# Fitting a nanobody to the ATP synthase epsilon chain

A phenylalanine sits on an exposed strand of the ATP synthase epsilon chain from Bifidobacteriaceae. Around its ring lie a glycine, several alanines and a pair of leucines, with acidic residues at the rim. This surface is the target for a nanobody (VHH).

Target sequence: MADSDKSVMKVDIAASDRPIWSGEATYVVVPATNGAMGILPDHEPILSLLTEGKLVVTEPSGNKHSFLVRDGFVSFDSNTVTVAVEHSSQEEYGFPEEADGSPKGKA

Starting nanobody: EVQLVESGGGLVQPGGSLTLSCAASGFDFSVLIFAWYRQAPGKKRELVAYIMRDGNKEYMKSVKGRFTISRDNAKNSVYLQMNSLRAEDTAVYYCAAIDVSENKFYWGQGTLVTVSS

Co-folded model of the target and the binder:
Amino acid sequence: MADSDKSVMKVDIAASDRPIWSGEATYVVVPATNGAMGILPDHEPILSLLTEGKLVVTEPSGNKHSFLVRDGFVSFDSNTVTVAVEHSSQEEYGFPEEADGSPKGKA
Amino acid sequence: EVQLVESGGGLVQPGGSLTLSCAASGFDFSVLIFAWYRQAPGKKRELVAYIMRDGNKEYMKSVKGRFTISRDNAKNSVYLQMNSLRAEDTAVYYCAAIDVSENKFYWGQGTLVTVSS
């Protein structure tokens, strides 16, 4: 077992009309008002406003989830990320075609 | 300018209930997102619950099913109904208002909740 095991973050993402996603993450990128901001485990506390953009969560497995979000906020403390936004793309189907560099895989 | 005043804290036994209130003044209440945060002694502040402009709401896992956040736009007030209270809920509770269009957070002064057997 590698002794470099880092803590993971707990992530909760909700939009104005429904919860979108919850899970564990090793990295979260949020569209902060001053630009994209990356959040790692053990980061200093964050309370920041979000603008329209792509929010990306990387799970411990390496799987990534992307959400199109608008206006809202992110709160981070004690390795817990909470995201509340006005609108989000809610259908994440796990289409890995973008990860292999091919612009299309299947329909 | 938004001003937030929390009230309703106090001493309560485990299993008991309290209702916290947050009175907001100073601009259009309906355009704000509201949240309750709490800070236990010696700990960093943590998000407890939030309520969106359209009334949709969410909670941290440890309070889900026990706490209810609500807003009353006519009274310019936000509430946190806390049921089935536990010792670990002891903290100063803060109301926060989030004005995304102005890129601003506003904070109240906090109200103390003590849950003691």

Every structure and binding effect described here is computed, with no measurement behind it. Residues are numbered sequentially along each chain, rather than by an antibody scheme.

At the start, the target's central Phe73 meets binder Tyr50 from CDR2, Ile98 and Phe105 from CDR3, and Leu47 from the framework. CDR2 also reaches target Ser16, Ala84 and Glu86, while CDR3 covers the target strand from Leu47 to Leu49. Each mutant is compared with the parent sequence, meaning the best design so far, and substitutions always refer to the binder.

## CDR1 beside target Phe73

Ile33Phe replaces a CDR1 side chain that only grazes target Phe73 and Glu86. Predicted affinity increases, and the mutant becomes the parent sequence. Phe33 rests against both residues and target Gly72, probably because a broad ring reaches surface that isoleucine cannot. Elsewhere, binder Leu47 trades its contact with target Ser75 for a backbone hydrogen bond to Asp77, and binder Phe105 leaves target Phe73.

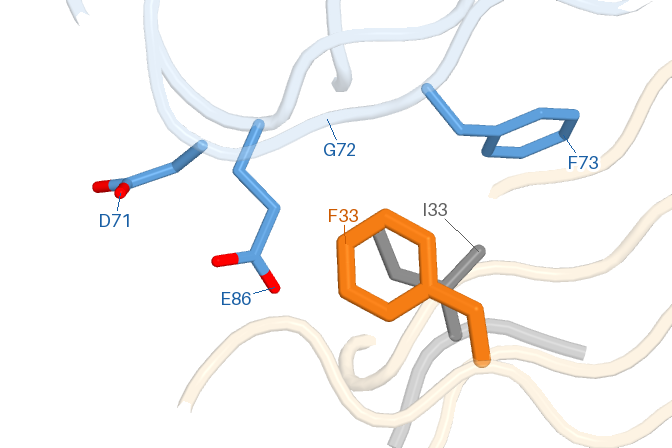
Ile33Phe, with the old side chain in gray, the new one in orange, and target Gly72, Phe73 and Glu86 in blue. Only one of the repeated predictions is pictured each time, with dashes for its possible hydrogen bonds; some don't hold up in repeat predictions, and the text doesn't count them.

## CDR2 and CDR3 across the target's strands

Met52Ala/Lys104Arg shortens a CDR2 residue lying against target Ser16, Ala84 and Val85, and swaps a CDR3 lysine that brushes target Leu49. The predicted effect is strongly negative, and no reliable binding pose emerges. Alanine may leave a gap, though this pair alone cannot separate the two substitutions.

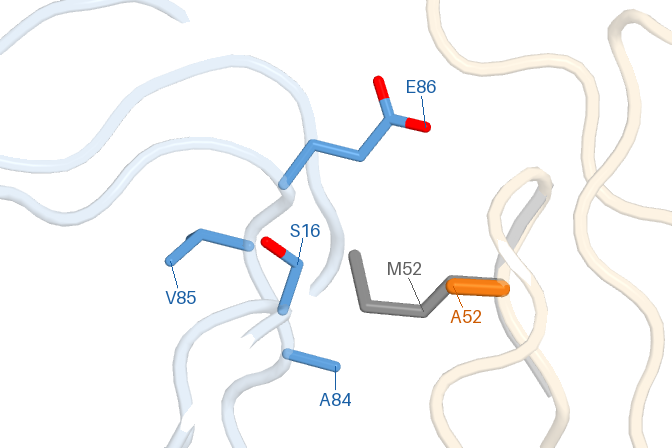
Met52Ala, overlaid on the parent pose beside target Ser16, Ala84 and Val85.

Met52Val/Asp54Ser/Val100Lys/Lys104Asp changes the same two positions along with Asp54, which touches target Ser16, and Val100, which meets target Leu49 and Gly72. Computed binding goes down sharply, leaving the nanobody's placement uncertain. A shorter residue at 52 or a charge on a nonpolar patch at 100 could each contribute.

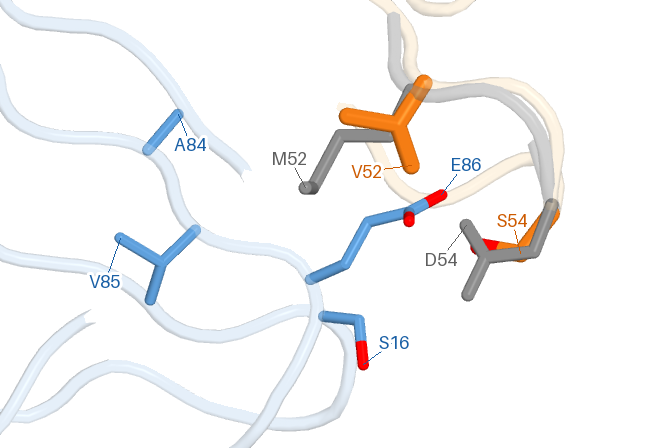
Met52Val and Asp54Ser, placed on the parent pose near target Ser16, Ala84 and Val85.

Lys104Arg alone keeps the positive charge at the edge of target Leu49. Predicted affinity is essentially unchanged, and the parent sequence stays. Arginine makes the same glancing contact, while binder Met52 picks up target Ala15. This points to Met52Ala as the likely source of the loss in the earlier pair.

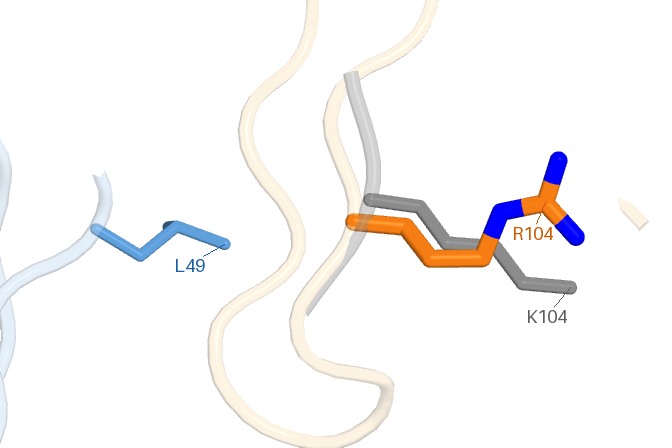
Lys104Arg next to target Leu49.

Tyr50Met removes a CDR2 ring that lies across target Phe73, Thr82 and Ala84. It is predicted to weaken binding greatly, and the complex has no dependable arrangement. Methionine is hydrophobic too, so the position probably needs something more, such as tyrosine's flat, rigid shape.

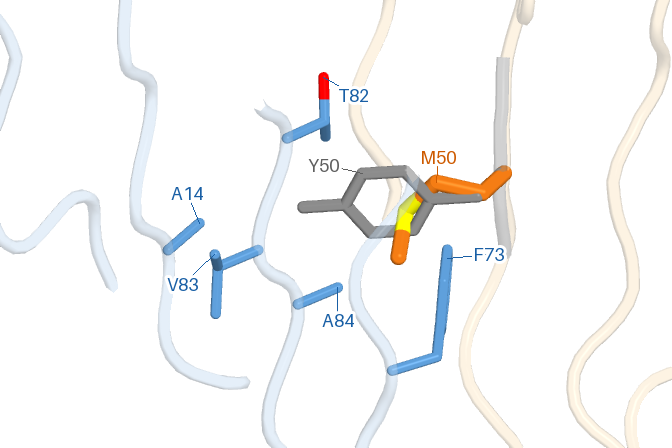
Tyr50Met, superimposed on the parent pose with target Phe73, Thr82 and Ala84.

In CDR3, Asn103Leu/Phe105Ser alters an asparagine touching target Thr33 and Leu49 and a phenylalanine covering target Leu47, Ser48 and Leu49. Predicted affinity decreases steeply, with no trustworthy pose. A small, polar serine would cover the leucines poorly, but the change at 103 may also matter.

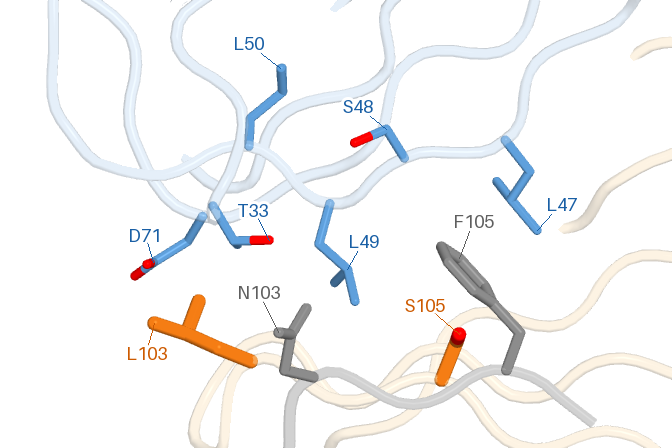
Asn103Leu/Phe105Ser near target Thr33, Leu47, Ser48 and Leu49.

Phe33Arg/Tyr50Met/Arg53His/Phe105Leu replaces both rings that meet target Phe73, the arginine that forms a salt bridge with target Glu86, and the ring over the target's leucines. The combination is predicted to impair binding severely, and no clear pose remains. Tyr50Met does as much alone, so little can be learned about its companions.

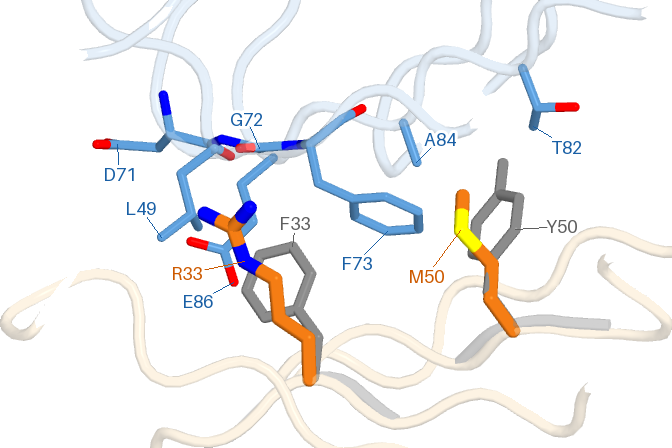
Tyr50Met and Phe33Arg, laid over the parent pose around target Phe73, Ala84 and Glu86.

Met52Leu/Arg53Pro/Ile98Val/Phe105Ile removes that salt bridge and reshapes the hydrophobic residues facing target Ala84, Phe73 and Leu49. Computed binding goes down by a wide margin. The nanobody cannot be placed with confidence; several modest changes of shape may add up, but none is isolated.

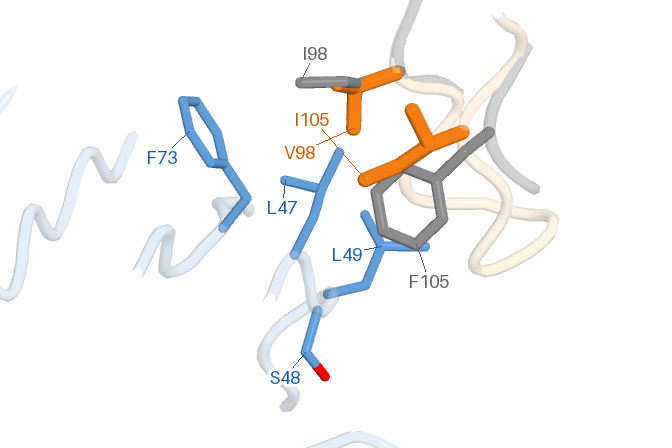
Phe105Ile and Ile98Val, overlaid on the parent pose with target Leu47, Leu49 and Phe73.

## Around target Glu86 and Ser16

Phe33Lys/Asp99Ile exchanges the ring on target Gly72, Phe73 and Glu86, together with an aspartate that hardly reaches target Leu49. The predicted effect is large and negative, with no convincing pose. Lysine could in principle pair with Glu86, but it would probably be a poor replacement for the ring's packing.

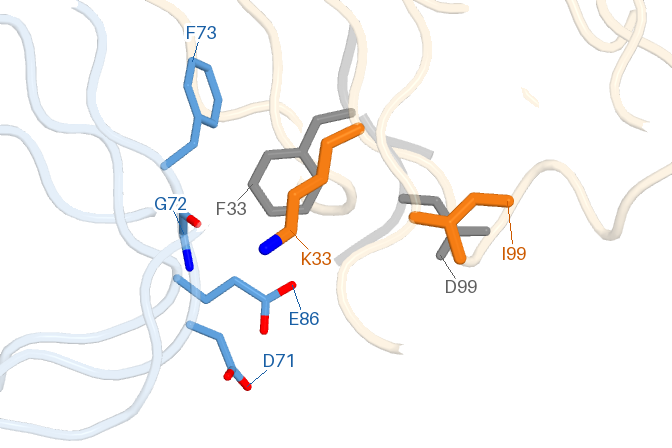
Phe33Lys/Asp99Ile with target Gly72, Phe73 and Glu86.

Phe33Tyr/Met52Phe adds a hydroxyl to that same ring and replaces the methionine on target Ser16, Ala84 and Val85. It is predicted to strengthen binding greatly, and both substitutions enter the parent sequence.

Tyr33 keeps the contact with target Phe73 and hydrogen bonds to Glu86. Phe52 spreads over target Ala14, Ala15, Ser16 and Ala84, while binder Asp54 gains a hydrogen bond to Ser16. Such small target side chains plausibly make a shallow floor for a flat ring, although the gain belongs to the pair.

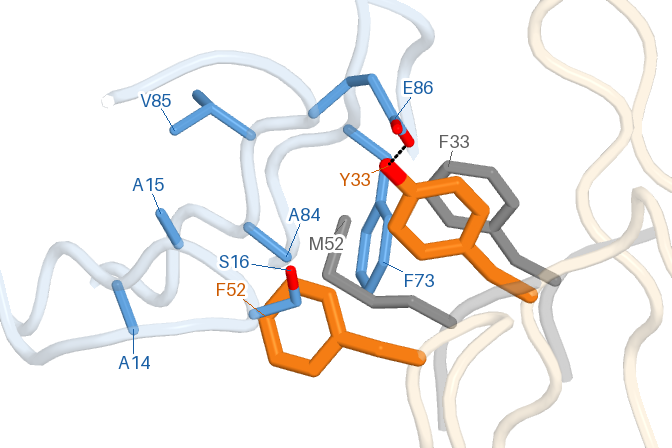
Met52Phe and Phe33Tyr among target Ala14, Ser16, Phe73, Ala84 and Glu86.

Tyr33Ile/Arg53Pro/Asn56Ser/Asn103Arg changes both polar partners of target Glu86, an asparagine hydrogen bonded to the backbone of target Ser16, and another touching target Thr33. Predicted affinity decreases, so the parent sequence is kept. The nanobody adopts a different pose: Ile33 meets target Leu47, Pro53 and Ser56 have no lasting contacts, and Arg103 lies on target Phe73 and Ala84 while pairing with Asp12. The new salt bridge apparently does not repay the loss of the original fit.

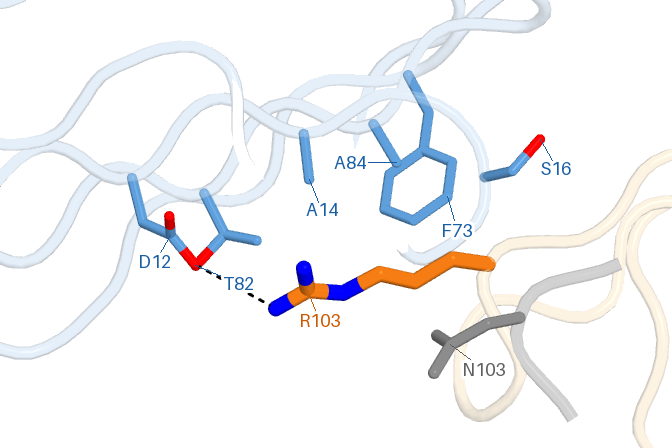
Asn103Arg near target Asp12, Phe73 and Ala84, with the parent binder laid onto the new pose.

Tyr33Phe/Arg53Pro/Asn56Ser/Phe105Ile also gives up the hydrogen bond and salt bridge to target Glu86, shortens the asparagine at target Ser16, and replaces the ring on target Leu47 and Leu49. Computed binding goes up, making this the parent sequence.

Phe33 covers target Gly72, Phe73 and Glu86, Pro53 just skims Glu86, and Ser56 stays against target Ser16. Ile105 lies along target Leu47, Ser48 and Leu49, and binder Ile98 now reaches Leu49 as well. Better nonpolar packing may outweigh the lost polar bonds. No single substitution can take the credit, but the Glu86 salt bridge appears dispensable here.

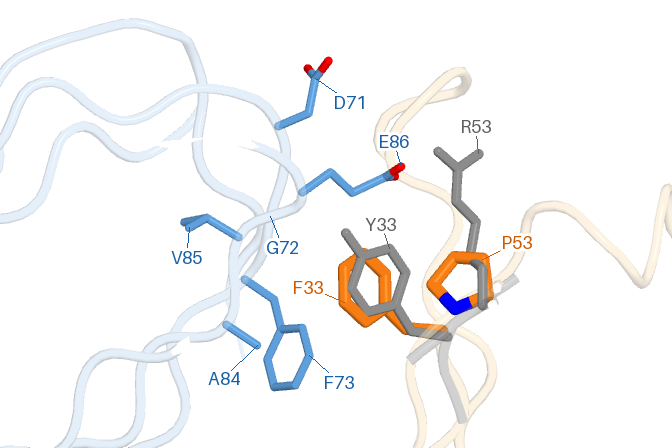
Tyr33Phe and Arg53Pro beside target Gly72, Phe73 and Glu86.

## The target's alanine patch and central ring

Phe52Tyr adds a hydroxyl to the ring over target Ala14, Ala15, Ser16 and Ala84. This small addition is predicted to impair binding severely. The pose changes, and Tyr52 hydrogen bonds to the backbone of target Leu47 instead. The alanine patch may offer the hydroxyl neither room nor a partner.

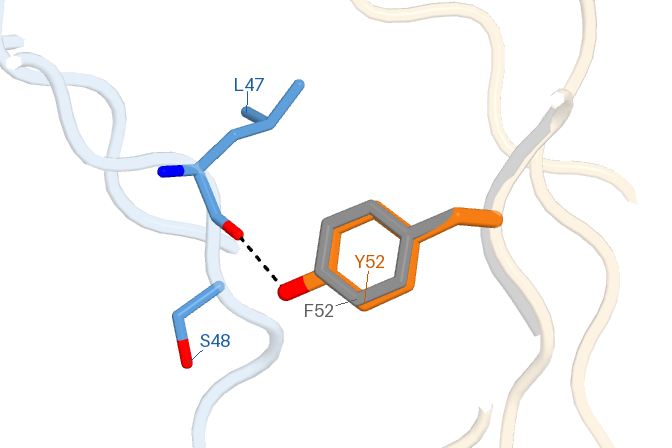
Phe52Tyr by target Leu47 and Ser48, with the parent binder superimposed on the new pose.

Leu32Asn/Phe33Ile changes a CDR1 leucine with no consistent target contact and its neighbor on target Gly72, Phe73 and Glu86. The predicted effect is strongly negative. Asn32 stays off the target, and Ile33 retains Phe73 and Glu86. Both it and binder Val100 lose target Gly72, although binder Phe52 gains target Val85. Uncovering the glycine is one plausible cost.

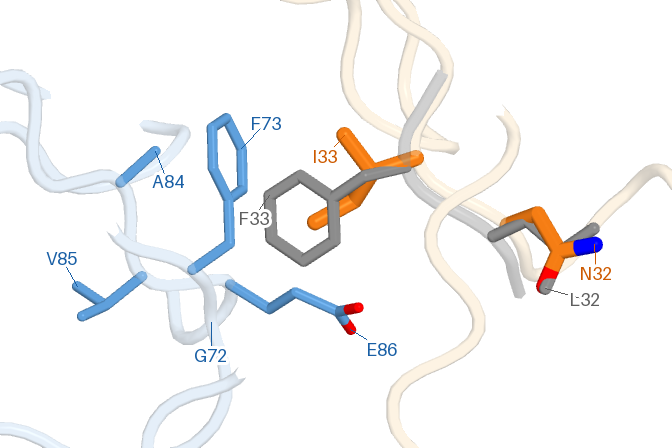
Phe33Ile and Leu32Asn with target Gly72, Phe73 and Glu86.

Phe52Ala cuts the ring on the target's alanine patch back to a methyl group. Computed binding goes down sharply, and no reliable pose is found. Alanine is probably too short to reach such small residues. Taken with the tyrosine result, this suggests that position 52 needs bulk with a nonpolar tip.

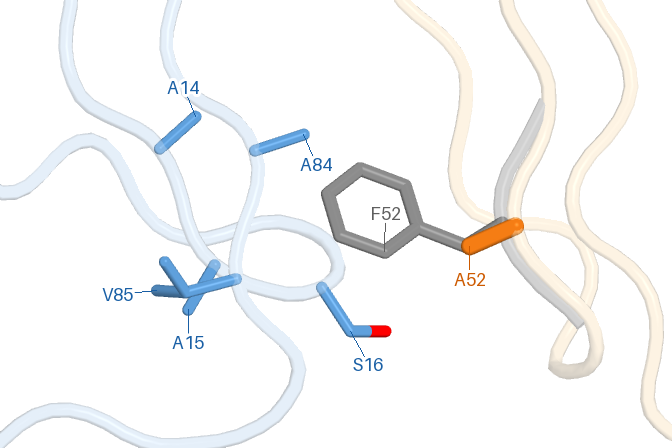
Phe52Ala, placed on the parent pose over target Ala14, Ala15, Ser16 and Ala84.

Asp28Thr/Phe33Ile/Asn103Arg/Lys104Arg alters an aspartate with no stable contact, the ring beside target Phe73, the asparagine on target Thr33 and Leu49, and the lysine skimming Leu49. Predicted affinity decreases greatly. In the resulting pose, Ile33 moves to target Leu47 and Arg103 to target Asp12 and Thr82, while Thr28 and Arg104 make no sustained contact. The shift resembles that of the earlier mutant carrying Ile33 and Arg103, which casts suspicion on one or both.

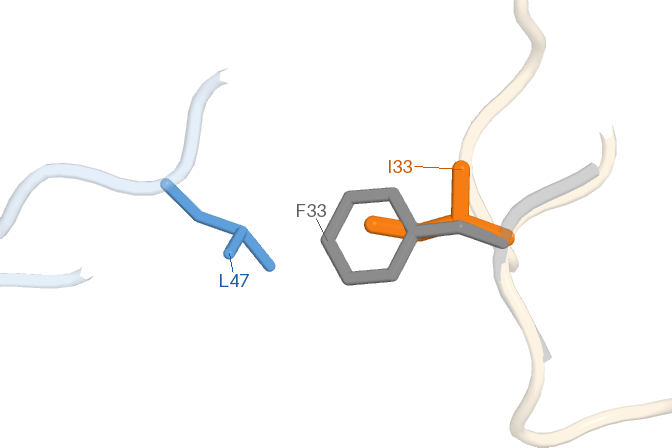
Phe33Ile at target Leu47, with the parent binder overlaid on the new pose.

## CDR3 and CDR1 from target Leu49 to Gly72

Asn103Arg by itself puts a long, charged side chain where asparagine touches target Thr33 and Leu49. It is predicted to weaken binding greatly. The nanobody again repositions, with Arg103 against target Thr82, suggesting that arginine fits the original location poorly.

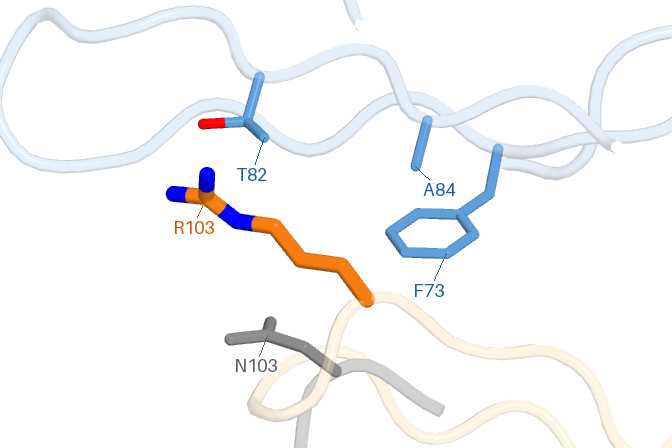
Asn103Arg near target Phe73, Thr82 and Ala84, with the parent binder placed on the new pose.

Phe33Ile alone restores the starting residue in place of the ring on target Gly72, Phe73 and Glu86. Computed binding goes down steeply. Ile33 holds only Phe73, and the salt bridge between binder Lys44 and target Glu44 disappears. As the reverse substitution suggests, a ring seems to cover this surface better than a branched chain.

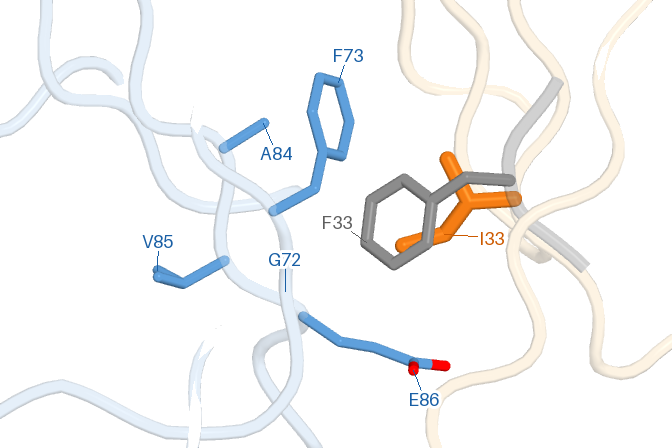
Phe33Ile beside target Gly72, Phe73 and Glu86.

Lys104Ile replaces the charged residue at the fringe of target Leu49 with a hydrophobic one. The predicted effect is about neutral, and the substitution is not carried forward. Isoleucine scarcely reaches Leu49 either, so it probably buries little extra surface.

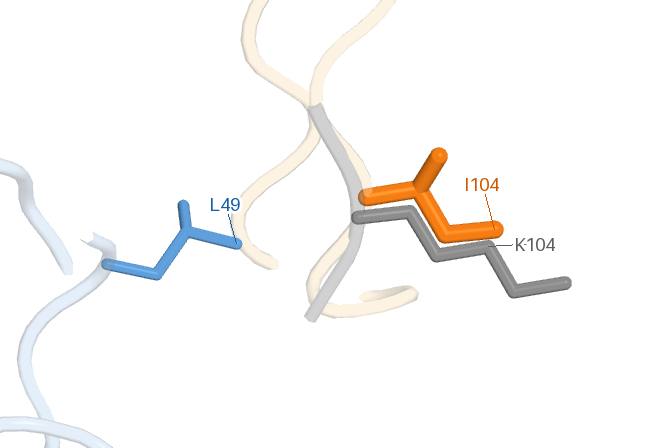
Lys104Ile next to target Leu49.

## The whole interface

The best design carries Ile33Phe/Met52Phe/Arg53Pro/Asn56Ser/Phe105Ile relative to the start, and its predicted affinity is far higher.

Final nanobody: EVQLVESGGGLVQPGGSLTLSCAASGFDFSVLFFAWYRQAPGKKRELVAYIFPDGSKEYMKSVKGRFTISRDNAKNSVYLQMNSLRAEDTAVYYCAAIDVSENKIYWGQGTLVTVSS

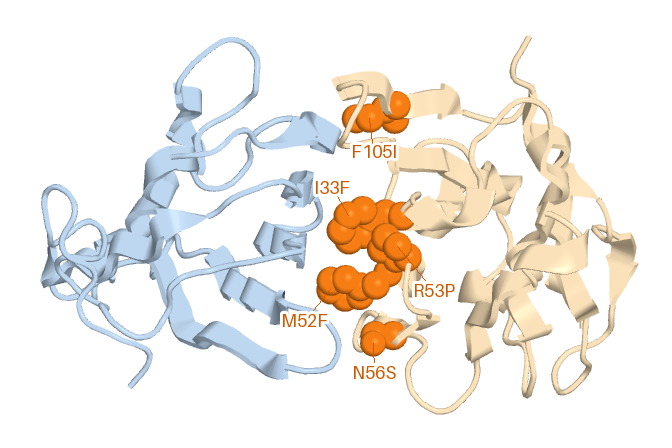
The final complex, with the target in pale blue, the binder in pale orange, and side chains that differ from the start as orange spheres.

The predictions favor aromatic residues at binder positions 33, 50 and 52. Phe33 covers target Gly72, Phe73 and Glu86, and tyrosine also serves at 33 in one improved design. Tyr50 spans target Phe73, Thr82 and Ala84, while Phe52 supplies a nonpolar ring for the target's alanine patch.

Beside these rings, the favored design covers target Leu47 and Leu49 with hydrophobic side chains: Ile98, Trp107, and isoleucine at 105, where phenylalanine is also accommodated. It keeps a compact Asn103 near target Thr33, with hydrogen bonds from binder Tyr37 to target Ser75 and from binder Asp54 to target Ser16. A salt bridge to target Glu86 appears optional, and binder position 104 tolerates lysine, arginine or isoleucine.

The clearest things to avoid are isoleucine at 33, methionine at 50, alanine or tyrosine at 52, and arginine at 103, each predicted to weaken binding on its own. Positive charges at 33 and serine at 105 also look unfavorable, although they appear only alongside other substitutions.